How can a binder cover a greasy helix while also accommodating the charged groups around it? That is the problem at this site on a putative pre-16S rRNA nuclease from Pseudomonadota, where valine, isoleucine and alanine lie beside acidic and basic side chains. The binder is a helical minibinder of 82 residues. Every structure and binding outcome here is a computed prediction, with no assay behind it.

Target sequence: MPISNPEQLPTTGKIIAFDVGSKTVGLALSDKSRTIASPLKTLKREKWTKDKEIIRQIIEKELVTCAVVGLPLNMMGEETPQTKSCISFAMNVEEAMGIPVLLWDERLSTVSATNALFEQRQGRQTRASKKDIKAQVDSVAAAIFLQAVLEGLRFRGGF

Starting binder: SAEAGFEFLLDYLRRNRRDPEIRRAVETSGSPRRAVLRALRIFLRRNADDEDYVLGAFALFGALSRPGSERMVREIYDVVAN

This is the structural model for those sequences.
Amino acid sequence: MPISNPEQLPTTGKIIAFDVGSKTVGLALSDKSRTIASPLKTLKREKWTKDKEIIRQIIEKELVTCAVVGLPLNMMGEETPQTKSCISFAMNVEEAMGIPVLLWDERLSTVSATNALFEQRQGRQTRASKKDIKAQVDSVAAAIFLQAVLEGLRFRGGF
Amino acid sequence: SAEAGFEFLLDYLRRNRRDPEIRRAVETSGSPRRAVLRALRIFLRRNADDEDYVLGAFALFGALSRPGSERMVREIYDVVAN
């Protein structure tokens, strides 16, 4: 079962994020220190049996130890059909990959944080490709999502 | 460019400051940087069919990830938090 408590995540290894859409899944990875999120790729959804092998290879190659999937709840915190699809995807990943999957409520109020985030980043940039800009939207959206999660984990992890 | 993305996002947020999804994302963020990242993601997803907006969002995300982005974060945050 996917988890909702970030304290249950392994503290080491990379985090993979999934931005689950109806036709595509945006993938992003953290660095090893869980400081910087970078876009990885957009996966066109086919059958899970095919998609899972692509995901497994990434998880193994990048030494990923946990994943995060966003929960698109409505303003009242209620599940929607999109929410159920995201939960189902998270369950599939957990079962197939044997790693913890965190369900991250995009609406969650976090402890108020100072803006003292370190700027010691690798300088990773999303360089636009003219061939495939629209195809990169989902992976960049996943990276933006993961970056917000990483910053939230820094301030919530001690609580 | 990052400058174009910055202006696109600011204009979009000014025109959409009452949008429930944007308001909720900002109010629940817990920090100015997280609020700005969430707003940028909403902007990107909603404007995915406009190449100029997409390229601007990509460049802005890169700039927000670099050292010295605190002022830019503050300027965007001030638009959404008022």
């Amino acid at each position: 079962m996917p988890i909702s408590n970030p304290e249950q995540l392994p503290t080491t290894g990379k985090i993979i994020a999934f931005d689950v859409g109806s036709k595509t899944v945006g993938l992003a990875l953290s660095d090893k220190s869980r400081t910087i999120a970078s876009p990885l790729k957009t996966l066109k959804r086919e059958k899970w049996t095919k998609d899972k092998e692509i995901i497994r290879q990434i998880i193994e190659k990048e030494l990923v130890t946990c994943a995060v999937v966003g929960l698109p709840l409505n303003m009242m915190g209620e599940e929607t059909p999109q929410t159920k699809s995201c939960i189902s995807f998270a369950m599939n990943v957990e079962e197939a990959m044997g790693i913890p999957v965190l369900l991250w409520d995009e609406r969650l109020s976090t402890v108020s944080a100072t803006n003292a985030l370190f700027e010691q980043r690798q300088g990773r940039q999303t360089r636009a490709s003219k061939k495939d800009i629209k195809a990169q939207v989902d992976s960049v959206a996943a990276a933006i999502f993961l970056q917000a999660v990483l910053e939230g984990l820094r301030f919530r992890g001690g609580f | 460019s990052a400058e174009a993305g910055f202006e696109f996002l600011l204009d979009y947020l000014r025109r959409n400051r009452r949008d429930p999804e944007i308001r909720r994302a900002v109010e629940t963020s817990g920090s100015p940087r997280r609020a700005v990242l969430r707003a940028l993601r909403i902007f990107l997803r909603r404007n995915a069919d406009d190449e100029d907006y997409v390229l601007g969002a990509f460049a802005l995300f890169g700039a927000l990830s670099r050292p010295g982005s605190e002022r830019m974060v503050r300027e965007i945050y001030d638009v959404v938090a008022n």

Each candidate is made from the running best, initially the starting binder, and compared with it. Mutations always name binder residues, and the partners they touch belong to the target.

Binder Leu40 rests on target Ile144, while Arg41 forms a salt bridge with target Asp19 and contacts Ala141, Ile144 and Phe145. Is predicted binding weaker or stronger with L40W/R41M?

Result: Much weaker, and no reliable pose emerges. Methionine cannot keep the salt bridge and tryptophan may crowd the interface, so either could be responsible.

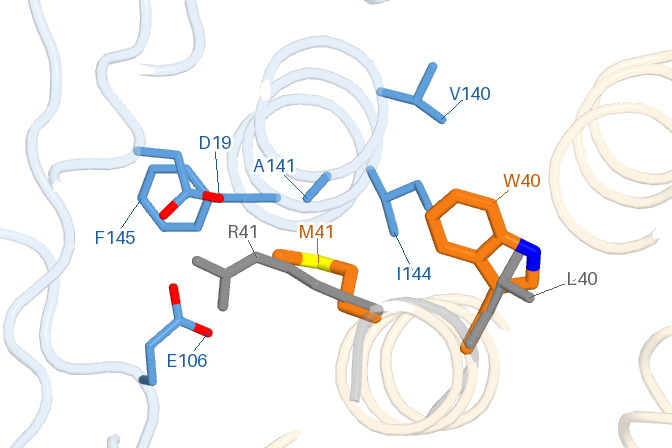
L40W/R41M near target Asp19 and Ile144, with old side chains gray, new ones orange and target residues blue. Dashes in these pictures mark polar contacts in a single prediction; some don't hold up in repeat predictions, and the text doesn't count them.

Binder Glu21 has no steady partner, and Arg33 lies against target Glu151. Does E21A/R33K reduce the predicted hold?

Result: No, it becomes far firmer, making this the running best. The binder shifts, Lys33 forms a salt bridge with Glu151, and Ala21 grazes Leu108 and Ser109. Better charge pairing may help, though neither mutation is tested alone.

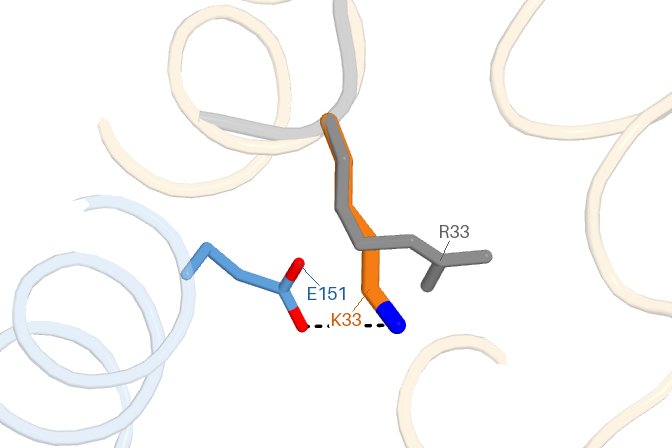
R33K beside target Glu151.

Arg24, in binder helix 2, leans on target Met75. How does computed binding shift, if at all, with R24A?

Result: It shifts upward, and R24A is carried forward. Alanine keeps the Met75 contact, and binder Pro20 settles there too. Arg24 lies near target Arg107 in the starting model, so relief of charge repulsion is plausible.

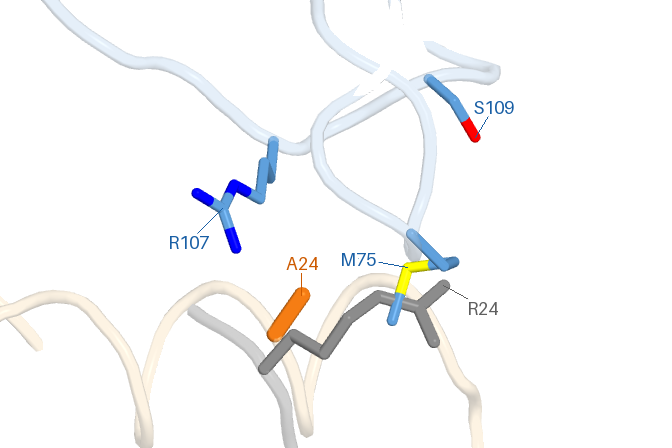
R24A with target Met75 and Arg107.

Ala48, in a binder loop, touches target Val137, and Glu51 in helix 4 touches Ile133. Weaker or stronger in the model: A48G/E51N?

Result: Much weaker. Asn51 still meets Ile133, but Gly48 hardly reaches Val137. Losing a methyl group and loosening the loop may matter, as may the lost charge.

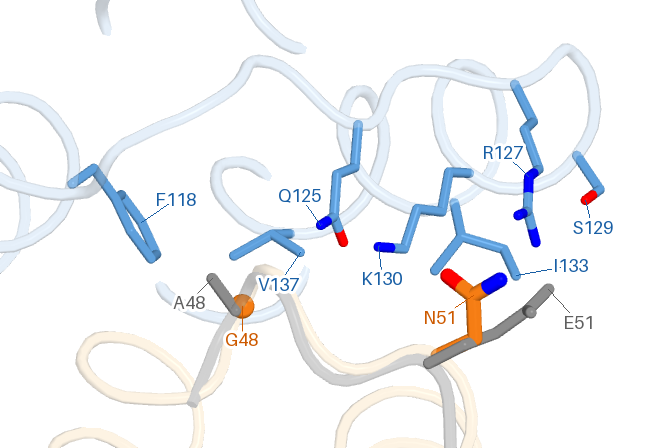
A48G/E51N near target Ile133 and Val137.

Binder Arg46 contacts target Phe118, while Phe61 covers Ala143, Ile144 and Gln147. Does R46L/F61L loosen the predicted hold?

Result: Yes, greatly. Leu46 meets Leu117, and Leu61 keeps the ring's partners, but the binder shifts and its Phe58 leaves Gln136 and Val137. A smaller side chain at 61 may reseat helix 4 unfavorably.

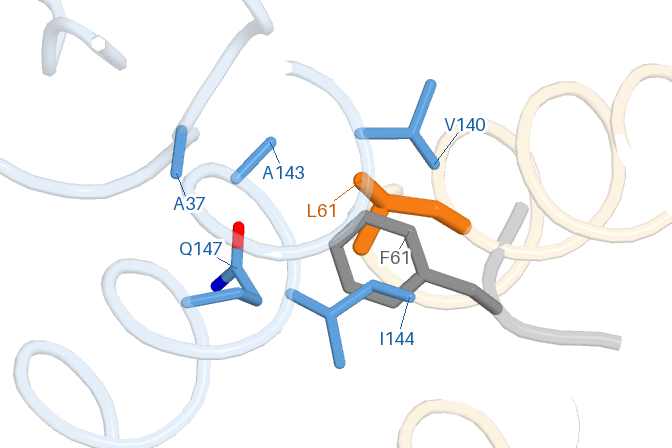
F61L against target Ala143, Ile144 and Gln147.

Phe58, in binder helix 4, lies across target Gln136, Val137 and Val140. Which way, if any, does F58W move predicted binding?

Result: It stays about level, so the running best keeps phenylalanine. Tryptophan retains Gln136 and Val140 and trades Val137 for Pro39, suggesting room for a larger ring but no net benefit.

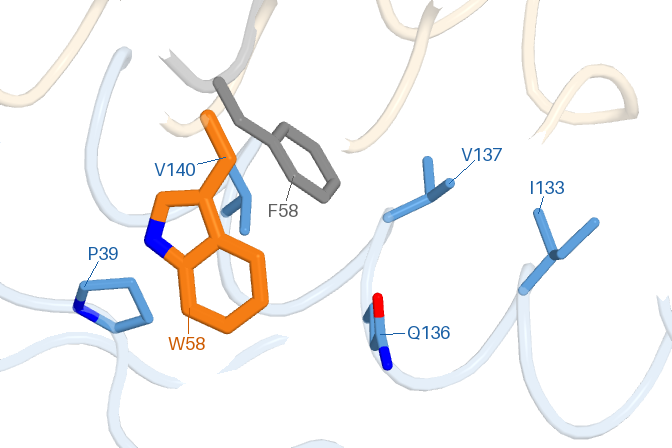
F58W with target Pro39, Gln136, Val137 and Val140.

Leu44, in binder helix 3, nestles among target Val137, Val140 and Ala141. Should we expect weaker or stronger binding from L44Q?

Result: Far weaker in the prediction, with no dependable placement. Glutamine probably pays to bury its amide among side chains that offer no hydrogen bonds.

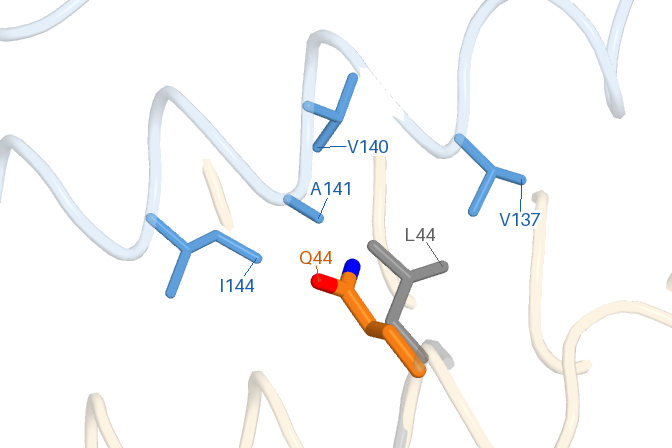
L44Q among target Val137, Val140 and Ala141.

Binder Leu37 touches target Ile144, Gln147 and Ala148, and Arg41 now pairs with target Asp19 and Glu106. Does L37F/R41N reduce the modelled hold?

Result: Yes, sharply. Phe37 meets Gln147 and Glu151 but leaves Ile144 and Ala148. Asn41 touches only Ile144, and binder Arg45 loses its salt bridge to Asp138. Both poorer packing and lost charge pairs could contribute.

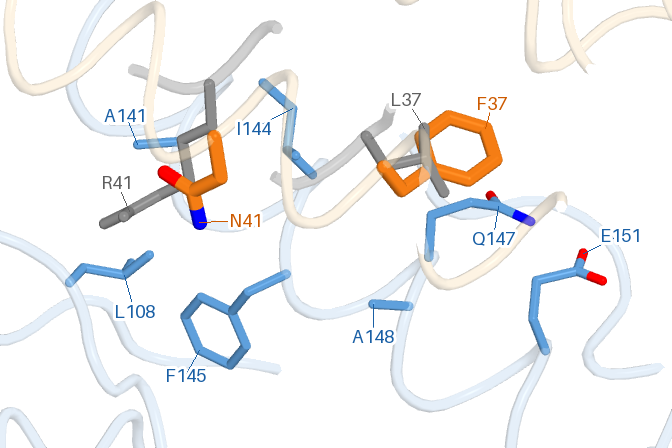
L37F/R41N near target Ile144, Gln147 and Glu151.

Binder Leu37 sits against target Ile144, Gln147 and Ala148, whereas the binder's loop residue Asp50 has no lasting contact. How does predicted binding respond to L37V/D50E?

Result: It falls steeply, and the pose becomes uncertain. Valine is shorter and less suited to helices than leucine, making it the likelier cause, though D50E cannot be excluded.

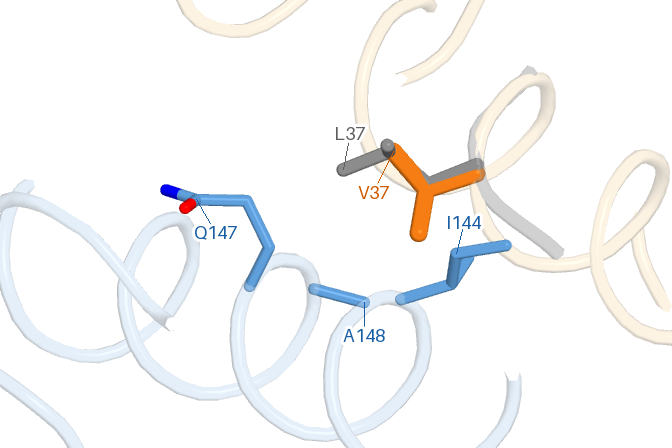
L37V beside target Ile144, Gln147 and Ala148.

The ring of binder Phe61 spans target Ala143, Ile144 and Gln147. Is computed binding weaker or stronger with F61I?

Result: Much weaker, without a trustworthy pose. Isoleucine is also hydrophobic, so the ring's size or flat shape appears to matter.

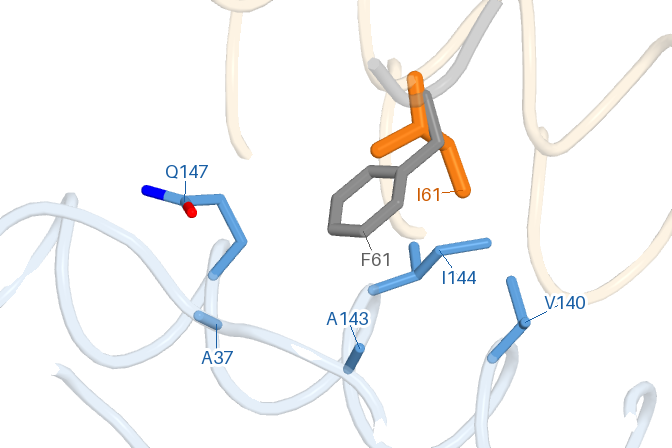
F61I facing target Ala143, Ile144 and Gln147.

Leucine can also replace binder Phe61 over that same patch. Does F61L alone reduce the predicted hold?

Result: Yes, by a wide margin. Leu61 keeps the same partners, but binder Phe58 exchanges Gln136 and Val137 for Pro39, and binder Ser65 gains contacts with Ile36 and Gln147. This repeats the rearrangement seen with R46L/F61L, suggesting that the ring helps position helix 4.

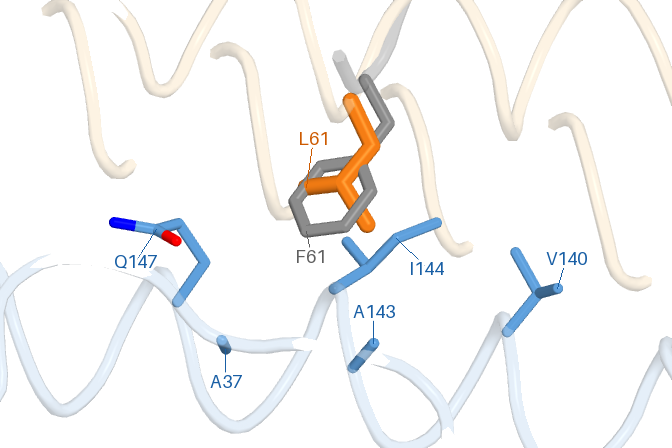
F61L with target Ala143, Ile144 and Gln147.

Val54, in binder helix 4, contacts target Ile133 and Val137. How does modelled binding shift, if at all, with V54S?

Result: It drops a long way. The binder moves, and serine only brushes those residues, probably being too small and polar to cover them.

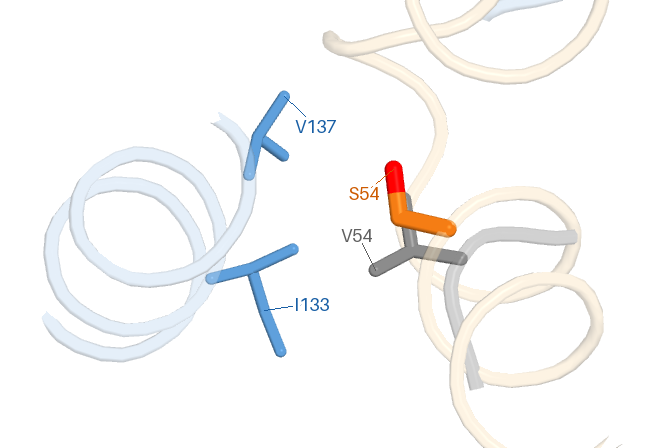
V54S next to target Ile133 and Val137.

Binder Ser31 skims target Glu151, while Arg34 contacts Trp104, Ala148, Glu151 and Gly152. Weaker or stronger by prediction: S31I/R34P?

Result: Far weaker. In a shifted pose, Ile31 reaches Phe155 and Pro34 retains only Glu151. Proline may distort the start of helix 3, but its effect is not isolated.

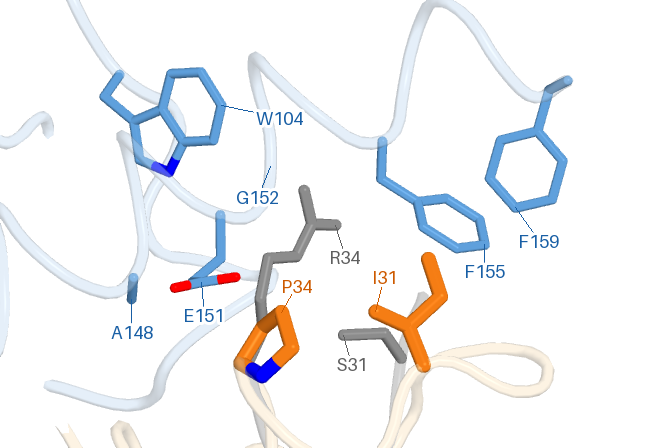
S31I/R34P near target Trp104, Glu151 and Phe155.

Binder Arg18 makes no steady contact, and Ala21 just reaches target Leu108. Does R18N/A21E lessen the expected hold?

Result: Yes, the hold is reduced. Asn18 stays unengaged, while Glu21 presses against Leu108 and Ser109. Partly burying a charge may cost more than the added contact returns, consistent with the earlier gain from E21A/R33K.

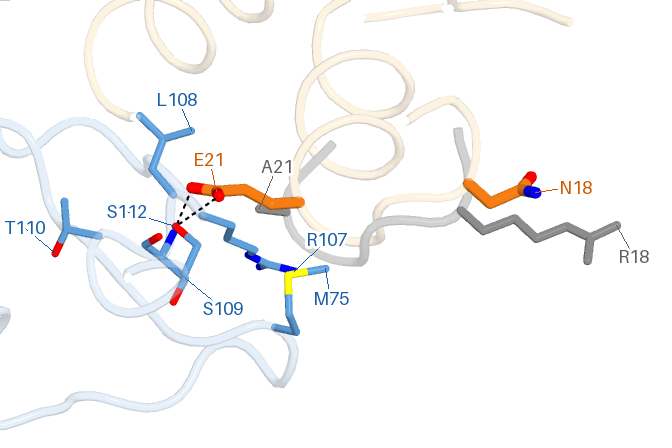
R18N/A21E with target Leu108 and Ser109.

Binder Ala24 touches target Met75, and Phe61 rests on Ala143, Ile144 and Gln147. Where does A24D/F61L take predicted binding?

Result: Far downward, with no reliable placement. F61L alone already causes a large predicted loss, so this says little about aspartate at 24.

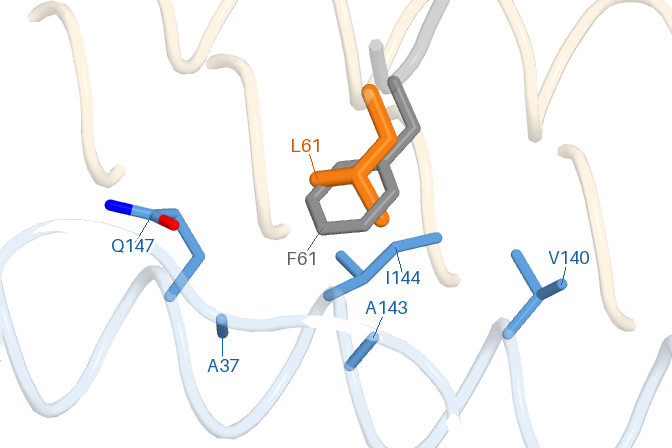
F61L near target Ala143, Ile144 and Gln147.

Binder Arg34 lies against target Trp104, Ala148, Glu151 and Gly152, while Ser65 lightly touches Ile36 and Gln147. Is modelled binding weaker or stronger with R34E/S65K?

Result: Stronger, and this becomes the running best. Lys65 lies along Ile36 and Gln147 and hydrogen-bonds to the backbone of target Ala37. Glu34 keeps Ala148 and Glu151, although binder Lys33 loses its salt bridge. The longer reach of Lys65 may explain the gain, but the credit belongs to the pair.

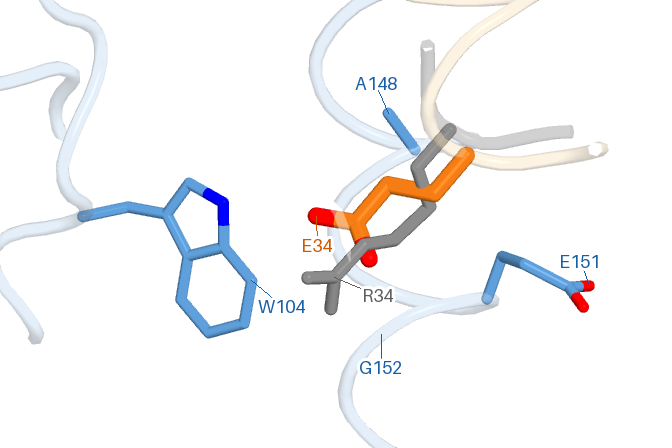
R34E with target Trp104, Ala148 and Glu151.

Binder Arg45 forms salt bridges with target Asp19 and Asp138 and touches Ala141, while Asp49 grazes Arg121 and Lys130. Does R45Y/D49W reduce the computed hold?

Result: Yes, severely, leaving no dependable pose. Tyrosine cannot replace those charge pairs, and tryptophan's bulk in the loop may add to the loss.

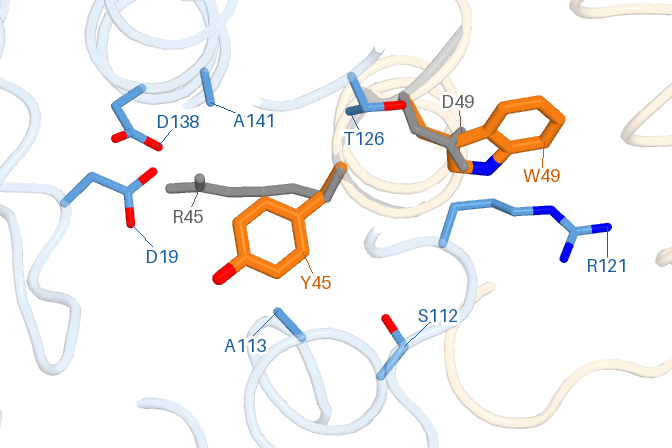
R45Y/D49W near target Asp19, Arg121 and Asp138.

Binder Arg41 pairs with target Asp19 and Glu106 and hydrogen-bonds to the Ala141 backbone, while Lys65 engages Ile36, Ala37 and Gln147. How does predicted binding shift, if at all, with R41Q/K65M?

Result: It shifts downward. Gln41 preserves the packing on Ala141, Ile144 and Phe145 and hydrogen-bonds to Glu106, but forms no salt bridges. Met65 keeps only Gln147. The lost interactions probably outweigh the restored bridge between binder Lys33 and Glu151.

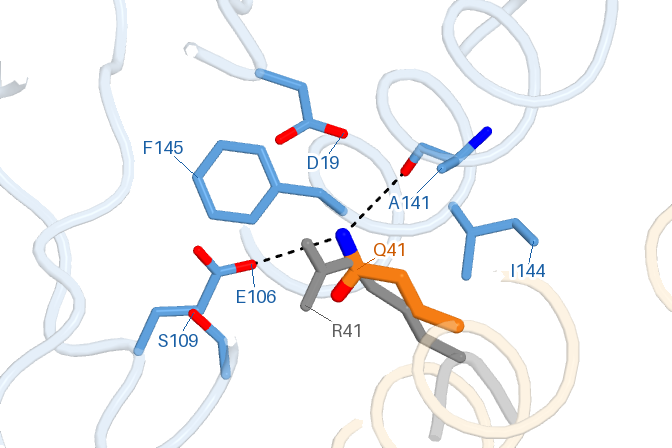
R41Q among target Asp19, Glu106, Ala141 and Phe145.

The best design overall carries E21A/R24A/R33K/R34E/S65K. It is predicted to bind far better than the start, and its interface is modelled with confidence.

Final binder: SAEAGFEFLLDYLRRNRRDPAIRAAVETSGSPKEAVLRALRIFLRRNADDEDYVLGAFALFGALKRPGSERMVREIYDVVAN

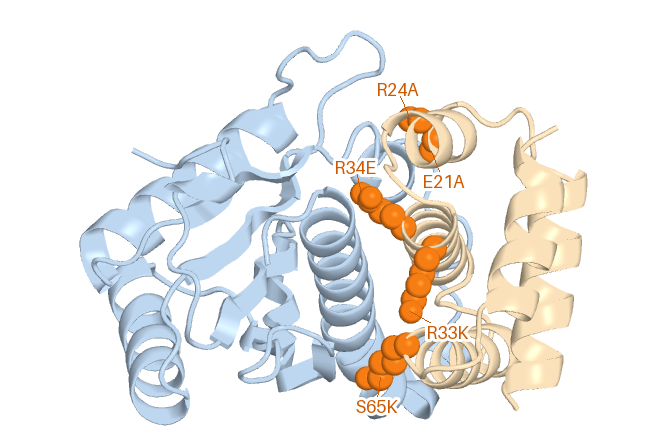
The final complex, with the target pale blue, the binder pale orange and side chains that differ from the start as orange spheres.

The predictions favor a binder that covers the target helix from Ile133 to Ala148 with closely fitting hydrophobic side chains. On the binder, that means leucines at 37, 40 and 44, alanine at 48, valine at 54, phenylalanine or tryptophan at 58, and phenylalanine at 61. Single mutations support the choices at 44, 54, 58 and 61, while the others rest on contacts and paired changes.

Beside this core, they favor binder arginines at 41 and 45 facing target Asp19, Glu106 and Asp138. At the edges, they favor alanines at binder positions 21 and 24, near target Leu108, and a lysine at 65 that reaches the target backbone. Binder Lys33 and Glu34 accompany predicted gains, though their separate worth is unknown.

The changes to avoid, by these predictions, are polar side chains at binder positions 44 and 54 and leucine or isoleucine at 61. Paired mutations also caution against removing the charge at 41 or 45, or introducing proline at 34 or glycine at 48.